Substitutions in a minibinder against a thioesterase domain-containing protein

The target is a thioesterase domain-containing protein from Pseudomonadota.

Target sequence: MANSFSENDILAKLNSHSPGFIKLLGGQIVAADLEARSCTFTFCVPLDFCHSGNIVQGGFVSAMLDAAMSHAVFSCDPSVERLSSLEITTRYESVTRGENLLTVTGWVRRMTRTIAFLEADIRSESAEILAVAHSVAKIGRKA

Starting binder sequence: SLELRLRRKFTFKGKEVTATVNLYRDDETGKSEAEVTLESDSDFSEEDVKEIKKEDLDYALNHFGRILRFQ

The predicted pose of the binder on its target:
């Protein structure tokens, strides 16, 4: 059952508050699924972050994966105030190219009161997996 | 075009419902539109459906407003 209505400028307002490094990498959040405990971004990475023409430098590939993983935590648990990465492991399986639409999904694999175990992948427009990551993060909550 | 999607499950008057909010922006007018889709094994009155959709849209807007501040 669907019900459509118009809300002037709400998406523009939300997007105007996009944070620094994600915005610089050409990223925006596009979805959250609270049942899957996942959050999805798209990125279109400027050539400034690429080497050898349009190959995204590996550090920025990891940054995109990290953004999706951390937002999965913030999305599924409003009590989380702070997240500190302890370990991020990235596997670069295929070349990630700038100026291409990338879909980056992160999700919570397991979460305790103080620790989150996270995973993410980057996919091309054809849904090919280009890179994957996992991480462990320390959770800060309001006492 | 589709700009944002939120999917979540909750209870309304003791009955489980899964809701998906899709937010779109019309590139020509710049206006935002929303569609809310409900899935449930339970039946809801037309009035309850209307209330659920309104409340879930408000939830989705607040949700994204919150998590965007972490970056």
């Amino acid at each position: 059952m669907a019900n459509s209505f118009s809300e002037n400028d709400i998406l523009a307002k939300l997007n105007s508050h996009s944070p620094g490094f994600i915005k610089l990498l050409g990223g925006q959040i596009v979805a959250a699924d609270l049942e899957a405990r996942s959050c999805t971004f798209t990125f279109c990475v400027p050539l400034d972050f690429c080497h050898s023409g349009n190959i995204v430098q590996g550090g920025f590939v990891s940054a995109m994966l990290d953004a999706a993983m951390s937002h999965a935590v913030f999305s599924c648990d409003p009590s989380v105030e702070r997240l500190s990465s302890l370990e991020i492991t990235t596997r670069y399986e295929s070349v990630t190219r700038g100026e291409n639409l990338l879909t980056v999904t992160g999700w919570v694999r397991r979460m305790t009161r103080t620790i989150a175990f996270l995973e993410a992948d980057i996919r091309s427009e054809s849904a090919e997996i280009l890179a994957v990551a996992h991480s462990v993060a320390k959770i800060g909550r309001k006492a | 075009s589709l700009e944002l999607r939120l999917r979540r499950k909750f209870t309304f008057k003791g009955k489980e419902v899964t809701a998906t909010v899709n937010l779109y922006r019309d590139d020509e007018t710049g206006k935002s539109e929303a569609e809310v889709t409900l899935e449930s094994d339970s039946d809801f009155s037309e009035e309850d459906v209307k209330e659920i959709k309104k409340e879930d849209l408000d939830y989705a807007l607040n949700h994204f407003g919150r998590i965007l501040r972490f970056q």

None of these binders has been made or assayed, so every structure and binding effect is a prediction.

Step 1. What happens when the starting binder takes L to Y at position 4, V to F at position 36 and Q to E at position 71? Its L4 touches target L11, I29 and V30, its V36 pairs backbones with target N3, and its Q71 meets target P19, I22 and H71.

Result: Predicted affinity decreases sharply, and no reliable bound structure emerges. The rings may crowd the binder's strands, but the new charge could also matter. The starting design remains the running best.

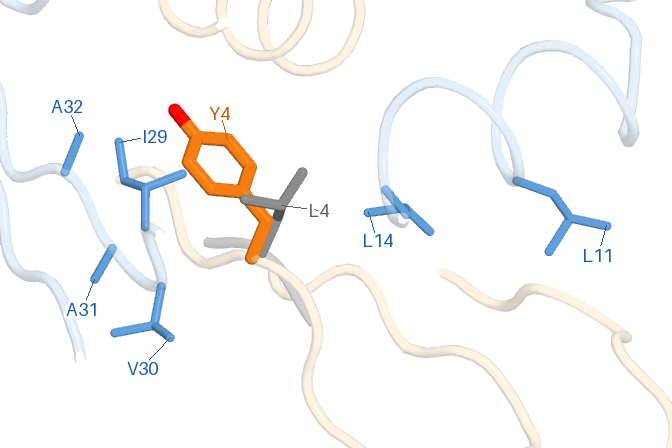
Binder L to Y at position 4 near target L11, I29 and V30, with the old side chain gray, the new one orange and target residues blue. Dashes in these pictures mark polar contacts in a single prediction; the description keeps to bonds found in a majority of the models.

Step 2. How does the binder fare with L to I at position 4, R to H at position 5 and H to W at position 63? Beside L4 and its hydrophobic patch, binder R5 pairs backbones with target V30 and A32. In the binder's helix, H63 touches target L34 and hydrogen-bonds to S75.

Result: Predicted affinity is essentially unchanged, so nothing is carried forward. Binder I4 only grazes the target, H5 keeps the backbone bonds, and W63 contacts target A32 and bonds to the S75 backbone. Backbone pairing probably tolerates some variety in side chains.

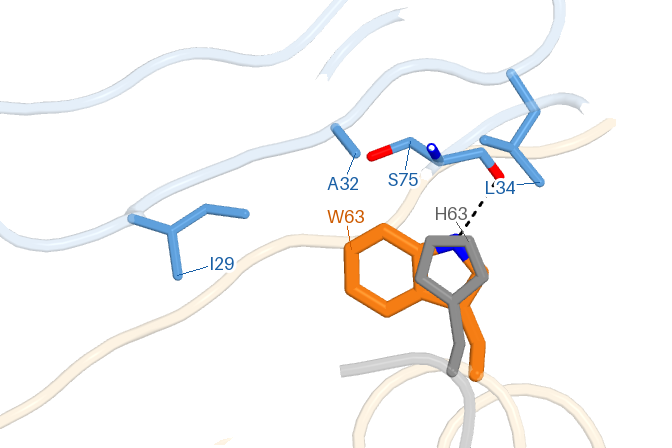
Binder H to W at position 63, with target A32, L34 and S75.

Step 3. What about L to F at position 4 and K to N at position 9? Both lie on the binder's first strand, L4 against target L11, I29 and V30, and K9 against target E35.

Result: The pair is predicted to impair binding and is dropped. Binder F4 gives up target L11 for A31 and A32, while binder N9 keeps the backbone bond to target E35. Several helix contacts also shift, suggesting that the ring disturbs neighbouring packing.

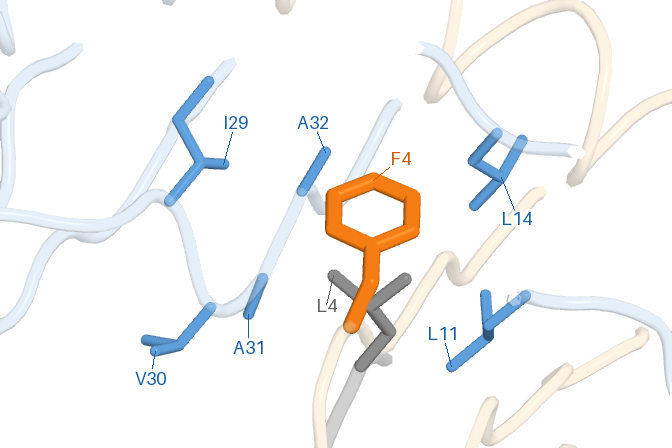
Binder L to F at position 4, with target L11, I29 and A32.

Step 4. What follows from E to P at position 3 and E to L at position 35? Binder E3 rests on target L11, and binder E35 only brushes target N3 and S4.

Result: Predicted affinity holds about level, and the running best stays. Binder P3 grazes target I29 and V30, binder L35 finds no lasting partner, and binder S1 gains a hydrogen bond to target Q28. Neither glutamate seems essential.

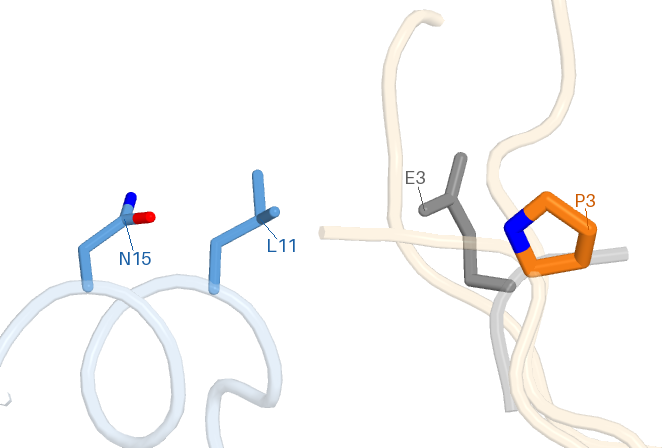
Binder E to P at position 3, with target L11 and N15.

Step 5. What do L to M at position 4, V to L at position 36 and V to S at position 49 do? Binder L4 covers target L11, I29 and V30, binder V36 bonds to the backbone of target N3, and binder V49, in the helix, has no regular target partner.

Result: Predicted affinity decreases greatly, leaving no dependable model of the complex, and the set is discarded. The polar serine or larger leucine might unsettle the binder's own fold, but the cause is unresolved.

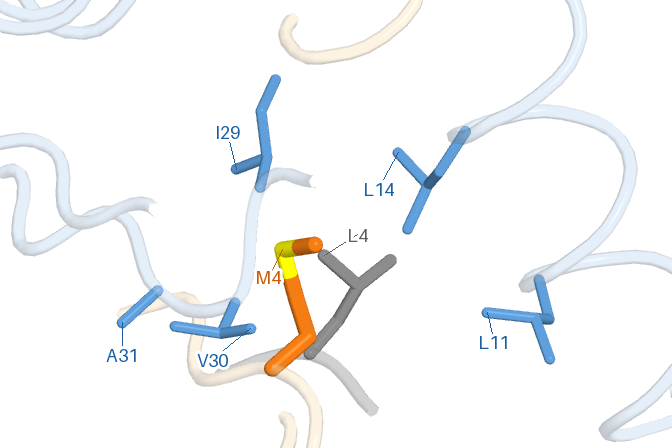
Binder L to M at position 4, with target L11, I29 and V30.

Step 6. How about K to R at position 9, V to H at position 36 and T to F at position 37? Binder K9 contacts target E35. On the binder's third strand, V36 pairs with target N3, while T37 makes no lasting contact.

Result: The trio is predicted to impair binding severely and is rejected. Binder R9 gains a salt bridge to target E35, but binder H36 loses the backbone pairing. Every larger replacement for V36 has accompanied a steep loss, hinting that this strand needs a compact residue there.

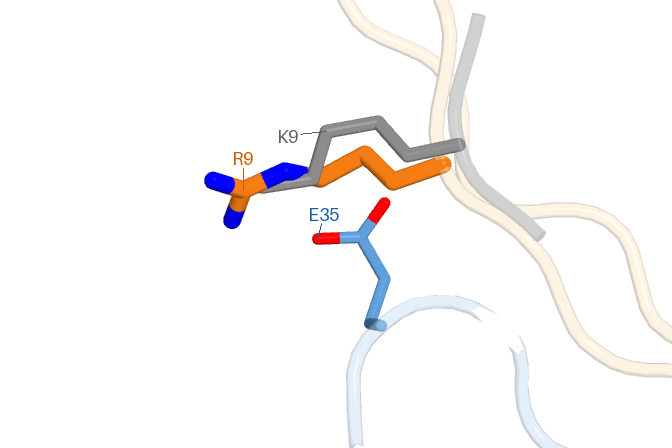
Binder K to R at position 9, with target E35.

Step 7. What comes of E to P at position 3, Y to F at position 24 and K to S at position 53? Binder E3 touches target L11, which binder Y24 only skims, and binder K53 lies against target N3.

Result: Predicted affinity decreases steeply, the binder's placement is uncertain, and the running best stands. Since P3 is tolerated in step 4, suspicion falls on the lost tyrosine hydroxyl or lysine side chain.

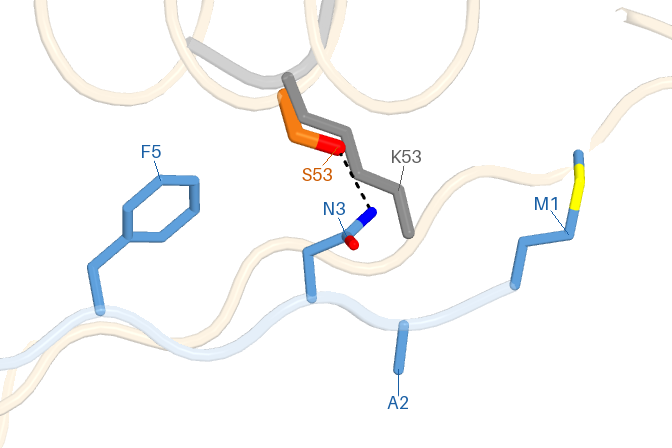
Binder K to S at position 53, with target N3 and F5.

Step 8. What is the effect of L to Y at position 6, F to L at position 64 and R to Y at position 66? Binder L6 touches target A32 and L34, binder F64 spans target L14, I29 and A32, and binder R66 bonds to the backbone of target F74.

Result: These substitutions are predicted to impair binding greatly, and none is kept. Binder Y6 retains its partners, L64 reaches only target L14, and Y66 bonds instead to the backbone of target P78 and V80. Thinner hydrophobic packing and a shifted helix may both contribute.

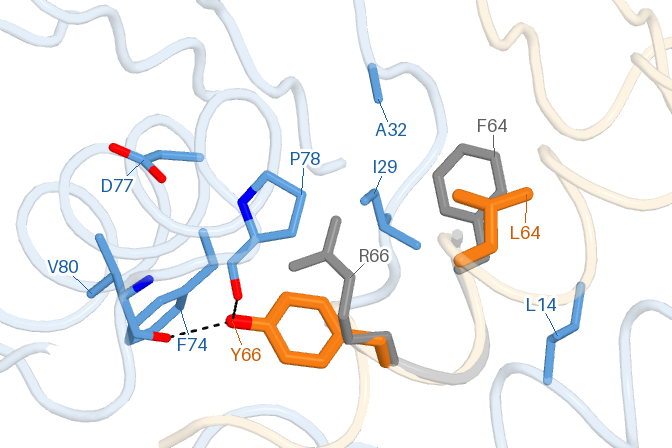
Binder R to Y at position 66 and F to L at position 64, with target L14, I29, F74 and P78.

Step 9. What if the binder takes K to R at position 31 and R to F at position 66? Its K31 touches target N8, and its R66 lies on target P78 while bonding to F74.

Result: Predicted affinity decreases sharply, with no trustworthy bound arrangement, and the pair is dropped. Phenylalanine cannot supply a side-chain hydrogen bond, making it a likelier cause than the charge-preserving substitution.

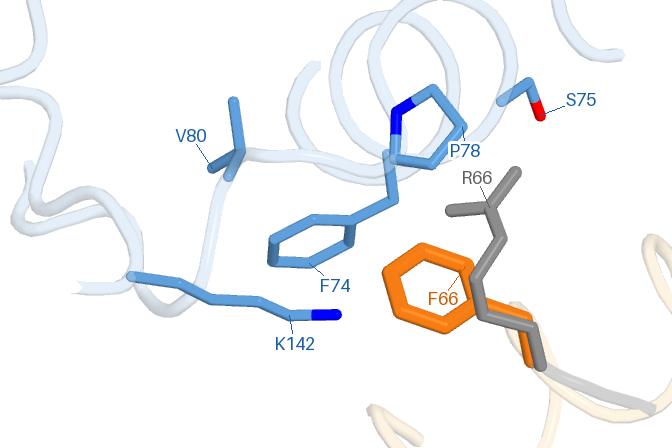
Binder R to F at position 66, with target F74, S75 and P78.

Step 10. How do L to Y at position 38, K to L at position 53 and I to K at position 67 fare? Binder L38 has no consistent target contact, binder K53 meets target N3, and binder I67 sits among target I29, F74 and S75.

Result: The set is predicted to impair binding severely and is discarded. No reliable complex emerges, but burying a lysine charge among largely nonpolar neighbours is plausibly costly.

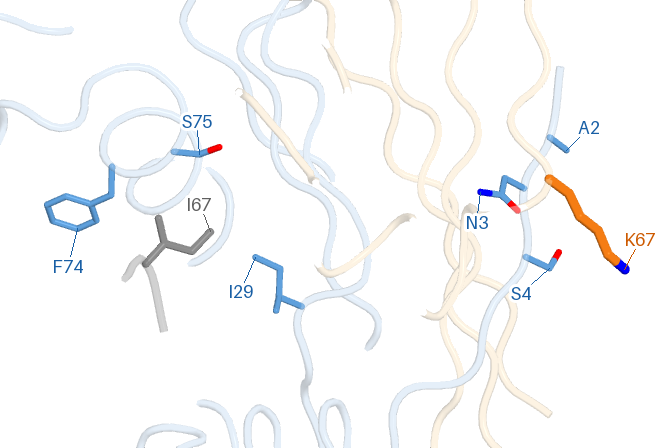
Binder I to K at position 67, overlaid on the earlier design's pose, with target I29, F74 and S75.

Step 11. What about K to G at position 53 and I to N at position 67? Both are in the binder's helix, facing target N3 and the target's I29, F74 and S75 patch, respectively.

Result: Predicted affinity decreases greatly, the binding mode is unclear, and neither is kept. Glycine may weaken the helix, and asparagine, like lysine, is probably too polar for this patch.

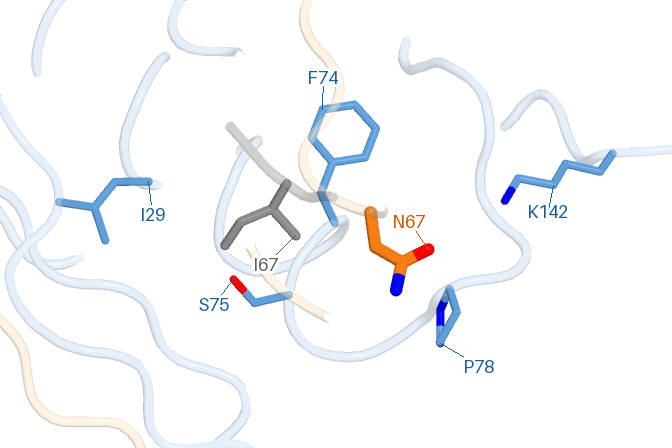
Binder I to N at position 67, with target I29, F74 and S75.

Step 12. What happens with E to S at position 33 and R to Y at position 66? Binder E33 touches target S6, and binder R66 engages target F74 and P78.

Result: The pair is predicted to impair binding strongly, so the running best stays. Binder S33 scarcely reaches the target, and Y66 again trades the bond to target F74 for bonds to P78 and V80. The echo of step 8 suggests that these do not make up for losing arginine.

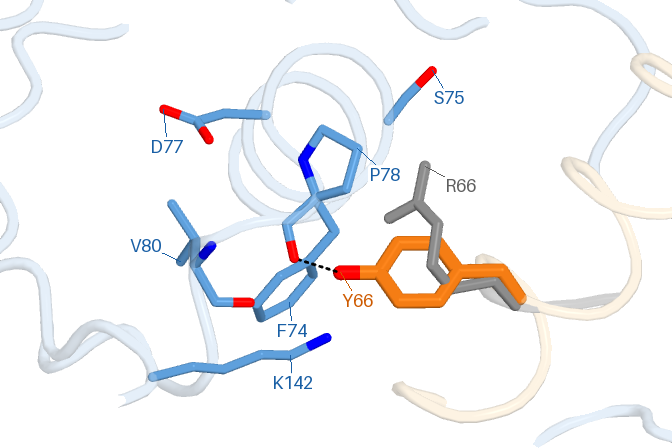
Binder R to Y at position 66, with target F74, P78 and V80.

Step 13. What do F to Y at position 64 and L to S at position 68 bring? Both original binder residues press against target L14 and I29.

Result: Predicted affinity decreases steeply, and both are rejected. Binder Y64 loses target A32, binder S68 touches only target H17, and the binder's L4 and L23 leave target L11. Added hydroxyls and reduced bulk probably suit this hydrophobic cluster poorly.

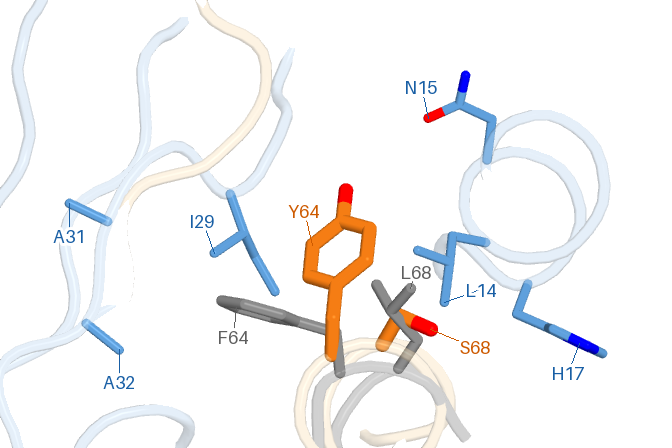
Binder F to Y at position 64 and L to S at position 68, with target L14, H17 and I29.

Step 14. How does the binder's helix respond to L to Y at position 57, H to Y at position 63 and F to W at position 70? Its L57 touches target F5, its H63 target L34 and S75, and its F70 target F74 and E81.

Result: The combination is predicted to impair binding greatly and is dropped, with no convincing complex to inspect. All three side chains grow, so crowding is a possible cause.

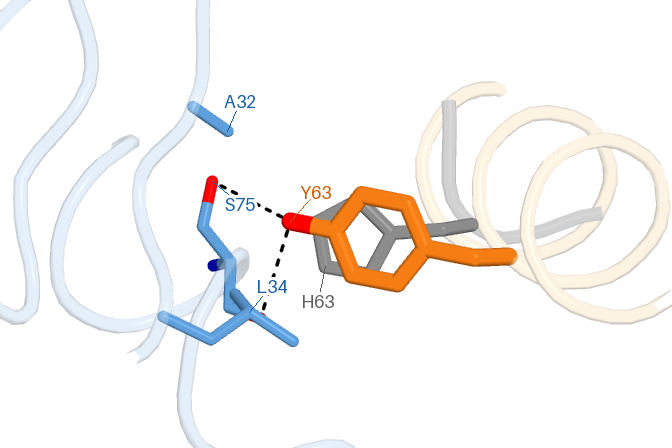
Binder H to Y at position 63, with target A32, L34 and S75.

Step 15. What follows from K to R at position 9 and I to L at position 67? Binder K9 contacts target E35, and binder I67 touches target I29, F74 and S75.

Result: Predicted affinity increases greatly, and this design becomes the running best. Binder R9 adds a salt bridge to target E35. Binder L67 leaves target I29 but keeps F74 and S75, while binder R66 gains a bond to the backbone of target S75. Leucine may seat the helix better while staying nonpolar, though neither substitution is tested alone.

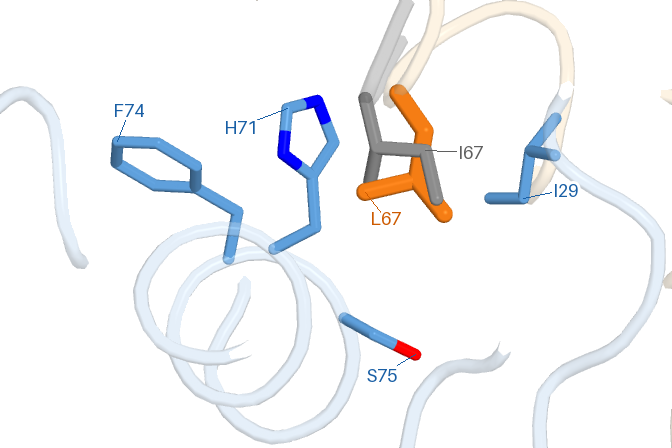
Binder I to L at position 67, with target I29, F74 and S75.

Step 16. With R9 and L67 carried forward, what do S to T at position 32, E to V at position 33 and R to I at position 66 do? Binder S32 touches target F5 and L11, binder E33 skims target A2 through F5, and binder R66 bonds to the backbone of target F74 and S75.

Result: Predicted affinity decreases sharply, no dependable placement is found, and the set is discarded. Isoleucine cannot reproduce arginine's hydrogen bonds, although the branched strand residues may share the blame.

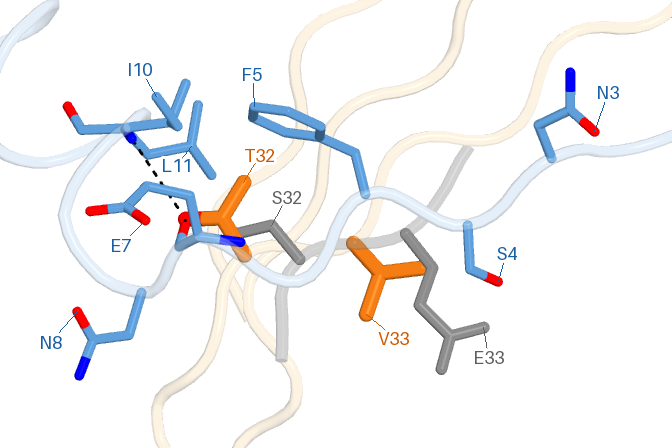
Binder S to T at position 32 and E to V at position 33, with target S4, F5 and L11.

Step 17. What about L to R at position 2 and H to N at position 63? Binder L2 touches target N15, and binder H63 lies against target L34 and S75.

Result: The pair is predicted to impair binding and is not kept. Binder R2 hydrogen-bonds to target Q28 and the I29 backbone. Binder N63 still bonds to target S75 but loses the packing that histidine provides, which may outweigh those gains.

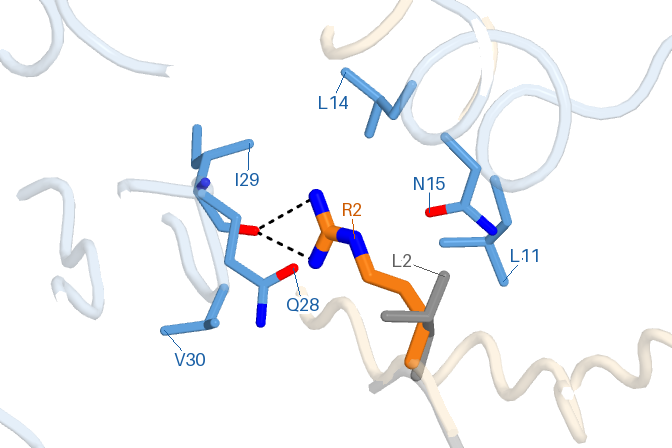
Binder L to R at position 2, with target L14, N15, Q28 and I29.

Step 18. What if L to R at position 2 comes with T to E at position 37 and G to W at position 65? Binder L2 meets target N15, binder T37 has no lasting partner, and binder G65 just grazes target I10.

Result: The trio is predicted to improve binding and joins the running best. Binder R2 again bonds to target Q28 and I29, while E37 makes no regular contact. Binder W65 lies against target N8, I10 and K13 and bonds to the N8 backbone. The new contacts plausibly help, but their shares cannot be separated.

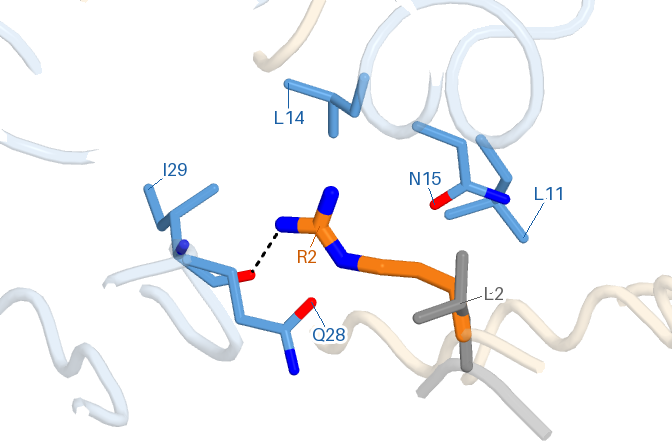
Binder L to R at position 2, with target N15, Q28 and I29.

Step 19. What comes of R to H at position 9, E to L at position 33 and W to T at position 65? Binder R9 forms a salt bridge with target E35, binder E33 brushes target A2 through F5, and binder W65 covers target N8, I10 and K13.

Result: Predicted affinity stays about the same, and the running best is retained. The salt bridge and tryptophan packing disappear, while binder L33 settles on target A2 and S4. Either new packing compensates, or R9 and W65 matter less than their contacts suggest.

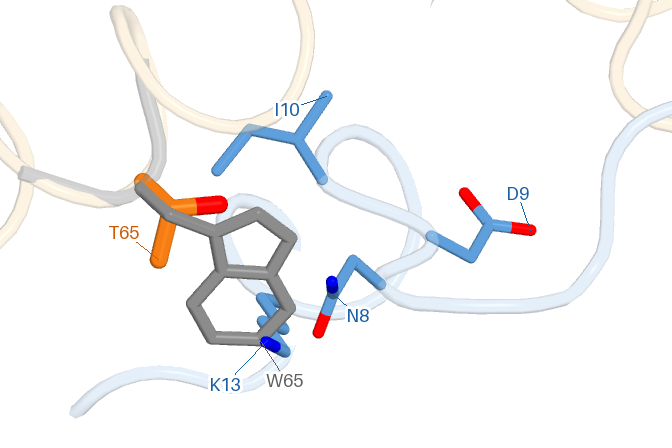
Binder W to T at position 65, with target N8, I10 and K13.

The overall best is the design from step 18, carrying R2, R9, E37, W65 and L67, with far higher predicted affinity than the start.

Final binder sequence: SRELRLRRRFTFKGKEVTATVNLYRDDETGKSEAEVELESDSDFSEEDVKEIKKEDLDYALNHFWRLLRFQ

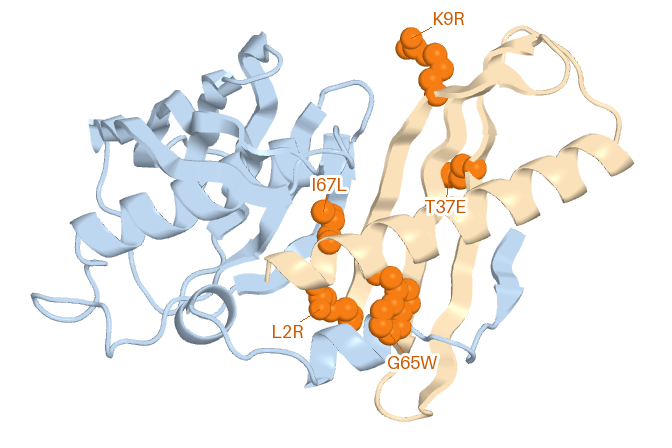
The final complex, with the target pale blue, the binder pale orange and side chains that differ from the start as orange spheres.

The predictions favor a binder whose first strand pairs with the backbone of target V30, A32 and L34, and whose third strand pairs with target N3 and F5. On the first strand, they favor aliphatic residues at positions 4 and 6 and arginine at 7, facing target D33. Arginines at 2 and 9, facing target Q28 and E35, accompany predicted gains, as does tryptophan at 65, though none is shown to be necessary.

In the binder's helix, they favor a ring that can bond to target S75 at position 63, nonpolar F64 and L68 over the target's I10, L14 and I29 region, R66 reaching the backbone of target F74 and S75, and L67 against those same residues. They disfavor polar residues at 67 or 68, larger residues at 36, aromatic rings at 4, and replacement of K53 or R66. Because substitutions always come in groups here, each preference remains an inference.